Scientist: The target is carbon monoxide dehydrogenase subunit G from Corynebacterium, with this sequence: MSKSAELTRTIDLPLDKVHEIASSETYLLTVDNASTSKLVVTEAEREVNADGSVYARVVAAREKDDGSAGFSMEQTSDITAIEDDGFTSTTVTPLPKGMGTMTVVMAYTRAGESSATVNAEIIAEVGIPLLGGKIAKKLVESADKTVDDGLERILRLAAE

The starting design is a 72-residue minibinder: SEEDEEIEEEIEAFFVDLRAELKRKARAMYEKAKEEGDEEKVEEIIREYRRLKPILKDMPLFFYYMFVARFQ

The predicted pose of the binder on its target:
């Protein structure tokens, strides 16, 4: 079952700065410092392609009380080069047990010298019979926090 | 924060209700199939319930790390 939502935001940074941070090792390969998460990054890779696009993959896991690896999450990101005063970031997070995906597409467009418009599309695909539609609906209903947290993190990193 | 605690409570309640709904529906489908003598359907219902149960155990953690703990 698939559900989607769209939202629009503004971020008060020049487009080139947003792209620099959103494609950076820090943004793509580490857990947000504002997080209270106990997840530790266990796998990380980033590639800058010849056309200027960036690929990243991260796996983070929570250590169980007995020291073994517990719950884990994987996320991949594809960030285009800036073209026509815009770029797109696509982030895919698989659901547990391969039962679907959550995809966030962030389309950034220059709005002025010091700002950009962000169009976000959140797509939840849940392959669970009977219950997949409810789960997908809940995922997209909660997704504005994910978008806002990501933009807030870009602003924090820009201020460092 | 208060927002994070509220979201965490919503996630927990949502999945408590969802697991209860799965159990109720599976039981009703099993009883009907058994009453009708449809043994192929009975086996299918049992198999699906056993497959879904561990998935629903991990899903609240996924929601927590996506929306509360800011895994990005």
């Amino acid at each position: 079952m698939s559900k989607s939502a769209e939202l629009t935001r503004t971020i008060d940074l020049p487009l080139d700065k947003v792209h620099e941070i959103a494609s950076s090792e820090t943004y793509l390969l580490t857990v947000d410092n504002a997080s209270t998460s106990k997840l530790v990054v266990t796998e990380a890779e980033r590639e800058v392609n010849a056309d200027g696009s960036v690929y990243a993959r991260v796996v983070a896991a929570r250590e169980k009380d007995d020291g073994s690896a517990g719950f884990s999450m994987e996320q991949t990101s594809d960030i285009t080069a800036i073209e026509d005063d815009g770029f797109t970031s696509t982030t895919v997070t698989p659901l547990p047990k391969g039962m679907g995906t959550m995809t966030v597409v962030m389309a950034y467009t220059r709005a002025g010298e010091s700002s950009a418009t962000v169009n976000a599309e959140i797509i939840a695909e849940v392959g669970i019979p009977l219950l997949g539609g409810k789960i997908a609906k809940k995922l997209v209903e909660s997704a504005d926090k994910t978008v806002d947290d990501g933009l807030e993190r870009i602003l924090r990193l820009a201020a460092e | 924060s208060e927002e994070d605690e509220e979201i965490e409570e919503e996630i927990e309640a949502f999945f408590v209700d969802l697991r209860a709904e799965l159990k109720r529906k599976a039981r009703a489908m099993y009883e009907k199939a058994k009453e009708e003598g449809d043994e192929e359907k009975v086996e299918e219902i049992i198999r699906e319930y056993r497959r879904l149960k561990p998935i629903l155990k991990d899903m609240p953690l996924f929601f927590y790390y996506m929306f509360v703990a800011r895994f990005q």

How does it sit?

Colleague: Every structure and binding effect here is computed rather than measured. The binder's first helix lies against a target helix, near K134, I135 and K138. Its second helix sets F62, F63, M66 and F67 on a hydrophobic surface that includes the target's M73, L95, M102 and L139. In the binder's tail, R70 pairs with target D32 and D149, and F71 rests on target strands.

Scientist: With that as the template, what does M66L do?

Colleague: It is expected to leave affinity about the same. In the binder's second helix, methionine touches target M73, T93 and M102, and leucine keeps M73 and M102. Another hydrophobic side chain of similar size seems to serve, but the template keeps methionine.

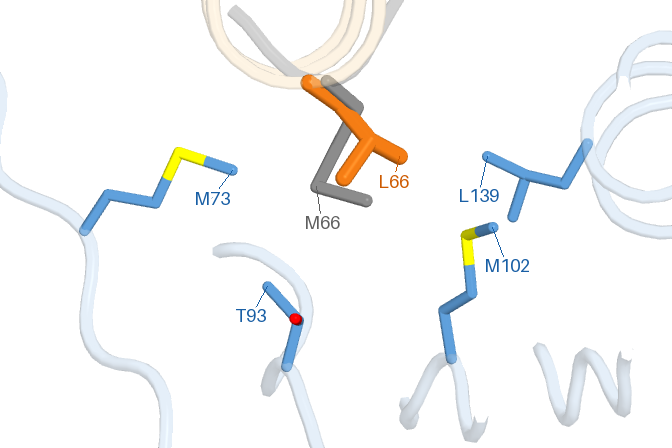
M66L is shown near target M73, T93 and M102, with the old side chain gray, the new one orange and target residues blue. Only one of the repeated predictions is pictured each time, with dashes for its possible hydrogen bonds; only those that persist from model to model count as bonds in the text.

Scientist: What about E21D/F63H?

Colleague: That variant is expected to reduce affinity sharply. In the first helix, the shorter aspartate loses E21's salt bridge to target K134. In the second, histidine hydrogen-bonds to target S142 but gives up the phenylalanine's packing against I135, K138 and L139. A polar ring may suit that greasy patch poorly, though either edit could be responsible.

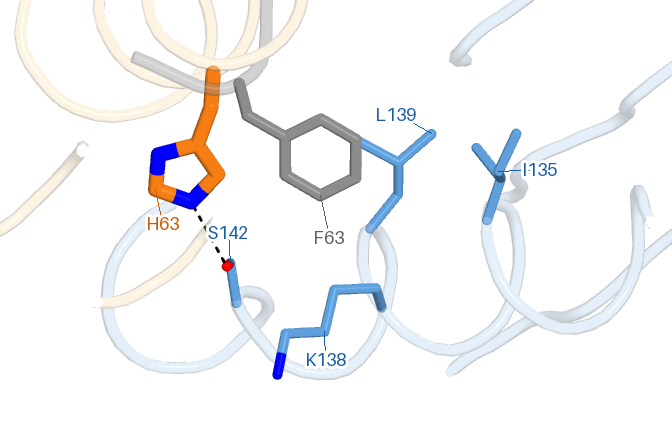
F63H is shown with target I135, K138, L139 and S142.

Scientist: And D58E/V68E?

Colleague: The pair is expected to hurt. Both sit in the second helix. Glutamate at 58 keeps the contact with target P96 and the salt bridge to K97, while position 68 only grazes target K145 before and after. Binder Y65 loses contact with target M73, but the contacts offer no clear explanation.

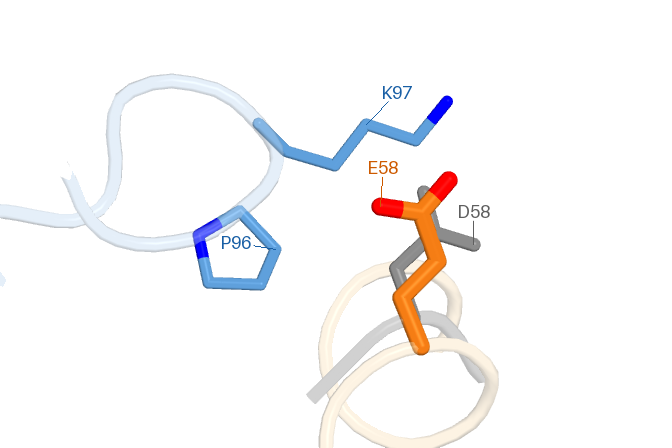
D58E is shown beside target P96 and K97.

Scientist: How does I55K/R70K fare?

Colleague: Little change in affinity is expected, so the template stays. Lysine at 55, in the second helix, still touches target M99 but no longer K97. Lysine at 70 lies against target D149 without the arginine's salt bridges to D32 and D149. Those bridges may be dispensable, unless the edits offset each other.

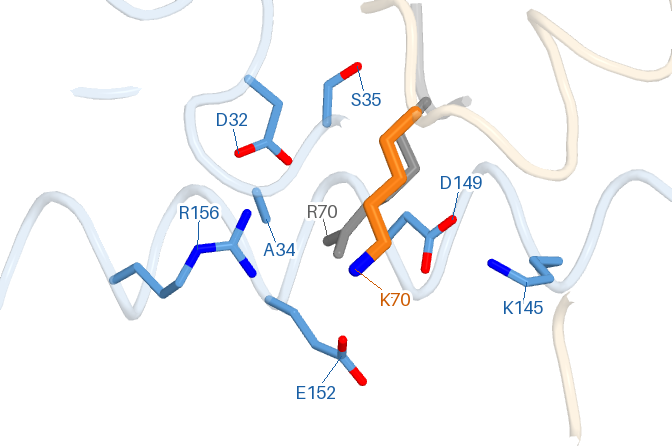
R70K is shown with target residues including D32, D149 and R156.

Scientist: What happens with F14K?

Colleague: It is expected to reduce affinity. From the first helix, the phenylalanine covers target I135 and the neighboring K134 and K138, whereas lysine finds no lasting contact. The hydrocarbon stems of the target's lysines can support a ring, while their charged tips would probably repel another lysine.

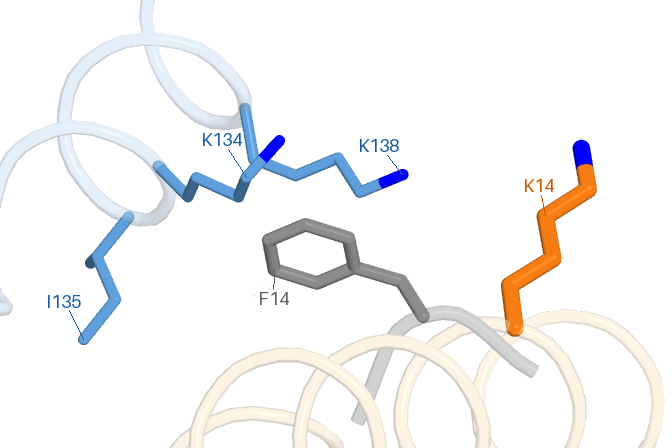
F14K is shown facing target K134, I135 and K138.

Scientist: And E10R/D58W?

Colleague: This variant is expected to hurt. Reversing the charge at 10, in the first helix, removes a salt bridge to target K138. Tryptophan at 58 touches target F71, P96 and K97 but cannot keep the salt bridge to K97. Losing acidic partners for these lysines is a plausible cause, though the two effects can't be separated.

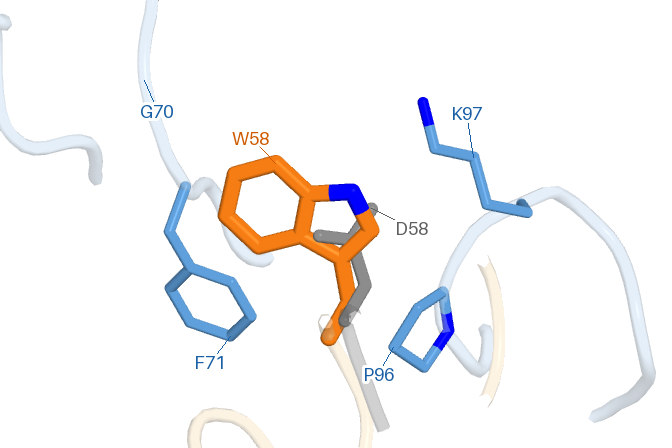
D58W is shown with target F71, P96 and K97.

Scientist: What does L18A do?

Colleague: It is expected to enhance affinity, and it becomes the template. In the first helix, leucine lies against target L131, K134 and I135, while alanine only brushes L131 and K134. Other binder residues gain, however: F15 reaches target I135, D17 forms a salt bridge with K134, and M59 meets I128. The smaller side chain may let the binder settle more snugly.

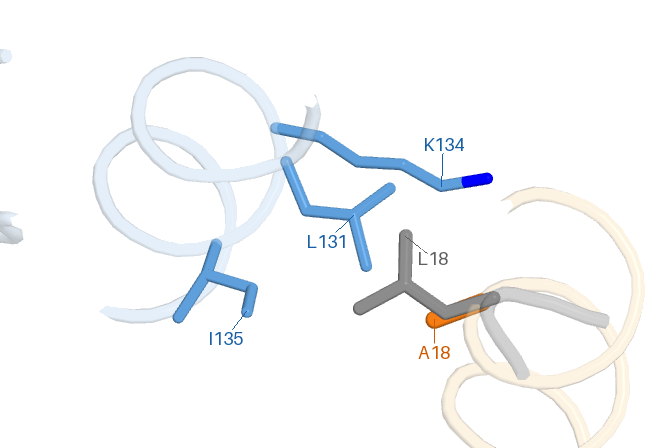
L18A is shown beside target L131, K134 and I135.

Scientist: On that template, what about R51V/F63Y?

Colleague: A large reduction in affinity is expected. Position 51, in the second helix, stays marginal, skimming target I128 instead of M99 and P129. Tyrosine at 63 retains only a faint contact with target L139. The binder also shifts, and its F14 and F15 come away from target I135. The added hydroxyl may be hard to accommodate, which would agree with the histidine variant, but neither tests position 63 alone.

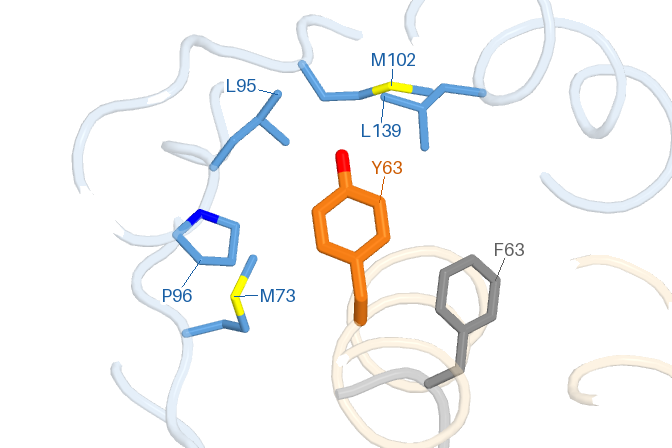
F63Y is shown near target M73, L95, M102 and L139, with the old binder laid onto the new pose.

Scientist: And F62R?

Colleague: It is expected to hurt badly. This second-helix phenylalanine nestles among target F71, M73, T93, L95, P96 and L139, and arginine keeps only F71 and P96. A charged group is presumably a poor substitute for a ring in such a nonpolar pocket.

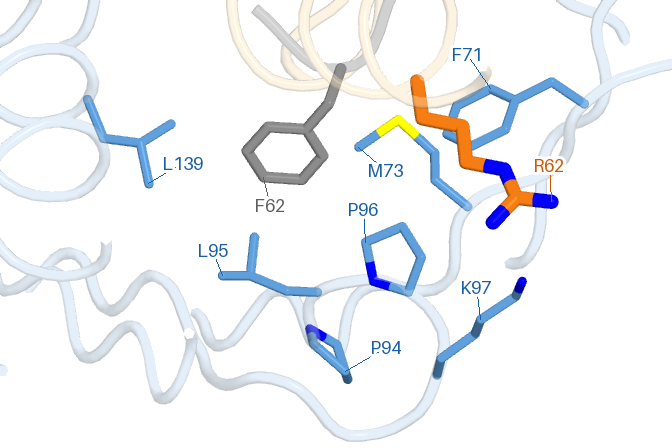
F62R is shown with target F71, M73, L95, P96 and L139.

Scientist: How about M66Q?

Colleague: Glutamine is expected to reduce affinity. It keeps target M102 but loses M73, T93 and a backbone hydrogen bond to T146. Leucine also lost T93 without an evident penalty, so the likelier problem is a polar amide between the target's methionines.

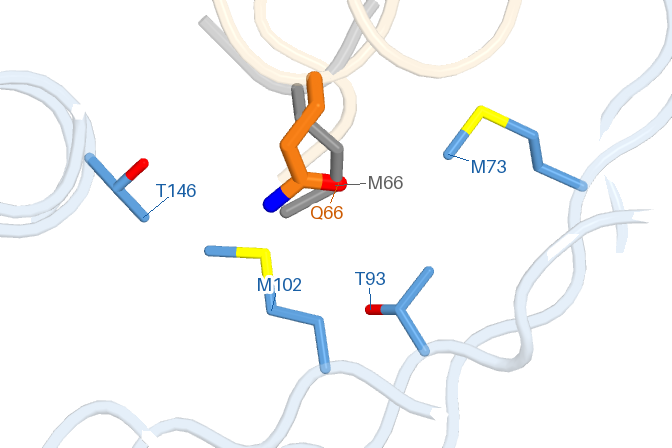
M66Q is shown with target M73, T93, M102 and T146.

Scientist: What does F71S do in the binder's tail?

Colleague: That edit is expected to hurt. The ring spreads over target residues including L39, V58, A60, M73 and Q75. Serine leaves that surface and sits by target T146 and D149 instead. A large hydrophobic side chain seems to hold the tail on the strands.

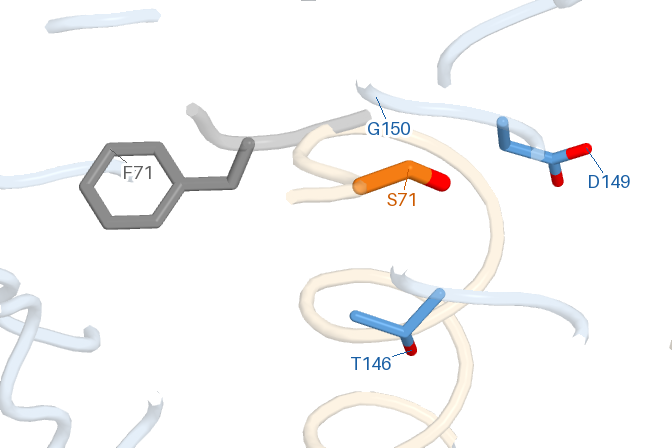
F71S is shown near target T146, D149 and G150, with the old binder laid onto the new pose.

Scientist: And D4A/Y65F?

Colleague: Together they are expected to help, and this variant becomes the template. Alanine at 4, in the first helix, gives up a salt bridge to target K145. In the second helix, tyrosine at 65 hydrogen-bonds to the backbone of target S37. Phenylalanine loses that bond, keeps target L39, F71 and M73, and adds A60, A61 and R62. Binder Y64 now touches S37. Dropping the hydroxyl may let the ring lie better on the strands, though neither edit can be credited alone.

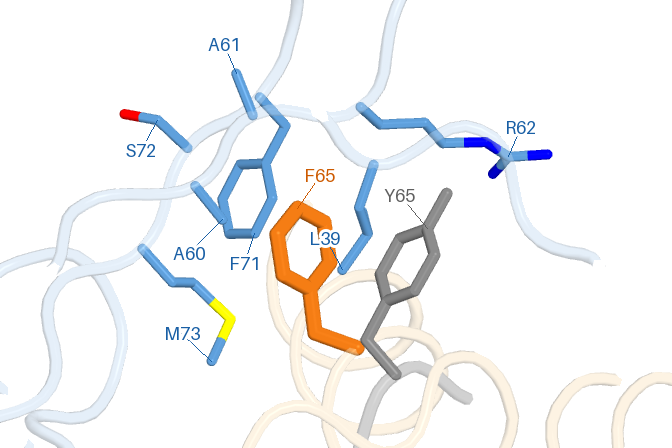
Y65F is shown with target L39, A60, A61, R62, F71 and M73.

Scientist: From there, what does F14V do?

Colleague: It is expected to reduce affinity greatly. Valine loses the ring's packing on target K134 and I135 and scarcely reaches K138. Binder D17 and A18 also lose hold of K134. Taken with the lysine variant, this suggests that the site needs a broad hydrophobic side chain, and a small one won't do.

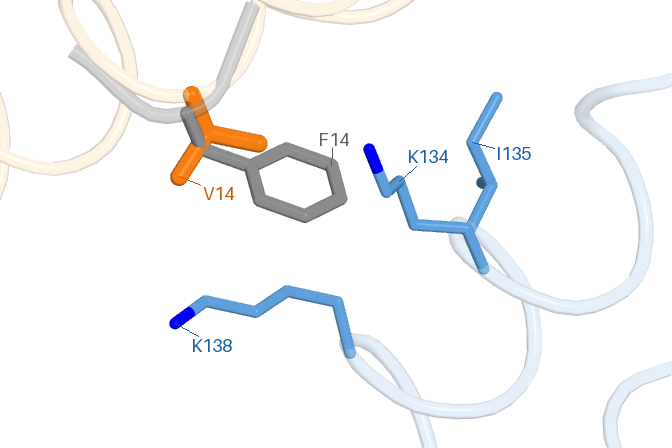
F14V is shown facing target K134, I135 and K138.

Scientist: What about E48T?

Colleague: Affinity is expected to stay much the same, and the template keeps glutamate. This second-helix position goes from grazing target P129 to resting against it, while binder F71 loses target L39. A little extra contact at the rim apparently counts for little.

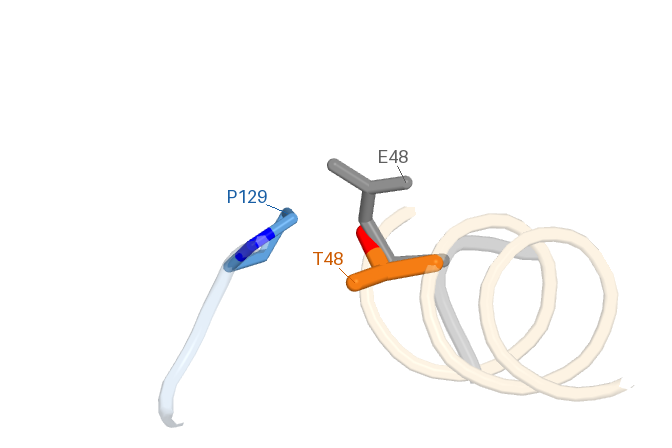
E48T is shown beside target P129.

Scientist: And R70A?

Colleague: Alanine is expected to hurt. It loses the arginine's packing and salt bridges with target D32 and D149, and nearby binder A69 loses its backbone hydrogen bond to target S35. Since the lysine variant held up without those bridges, side-chain length or positive charge may matter more than the exact pairing.

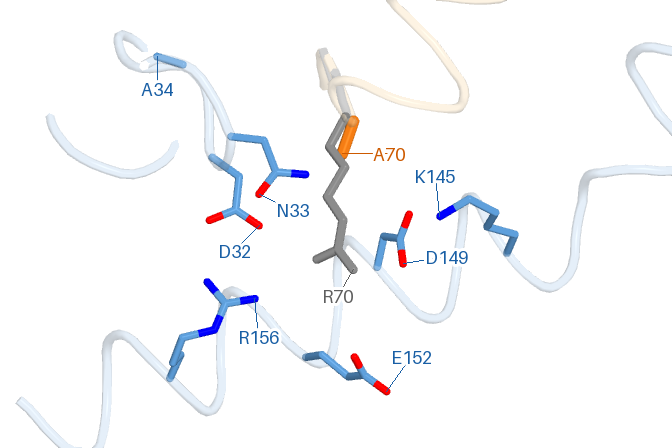
R70A is shown with target residues including D32, N33 and D149.

Scientist: How does L61I fare?

Colleague: It is expected to be roughly neutral and isn't carried forward. From the second helix, either isomer leans on target F71, so the branching seems unimportant.

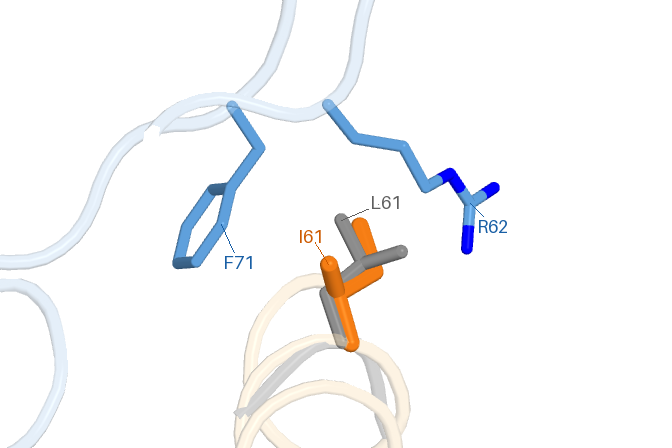
L61I is shown near target R62 and F71.

Scientist: Which design comes out best overall?

Colleague: The one carrying D4A/L18A/Y65F, which is expected to enhance affinity greatly over the start and has a confidently predicted interface. Its sequence is: SEEAEEIEEEIEAFFVDARAELKRKARAMYEKAKEEGDEEKVEEIIREYRRLKPILKDMPLFFYFMFVARFQ

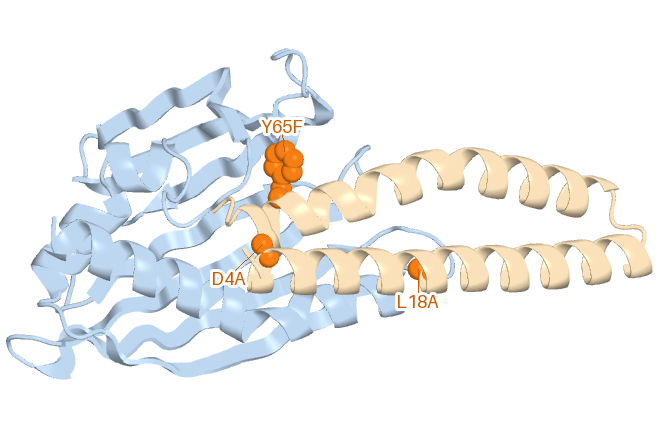
The whole final complex is shown with the target pale blue, the binder pale orange and the side chains that differ from the start as orange spheres.

Scientist: So what does this target want from a binder?

Colleague: The predictions favor a hydrophobic core of aromatic rings: binder F14 against target K134, I135 and K138, F62 in the pocket by M73, L95 and L139, and the tail's F71 on the strands. They also favor phenylalanine at binder positions 63 and 65, though that evidence comes from paired edits. Position 66 suits methionine or leucine, and 18 does better with alanine than leucine.

At the edges, they favor a long, positive side chain at binder 70 near target D32 and D149 and, less certainly, keeping binder E10, E21 and D58 opposite the target's lysines. Binder positions 48 and 61 tolerate the substitutions tried. The things to avoid are charged or polar side chains in the core and small replacements for its rings.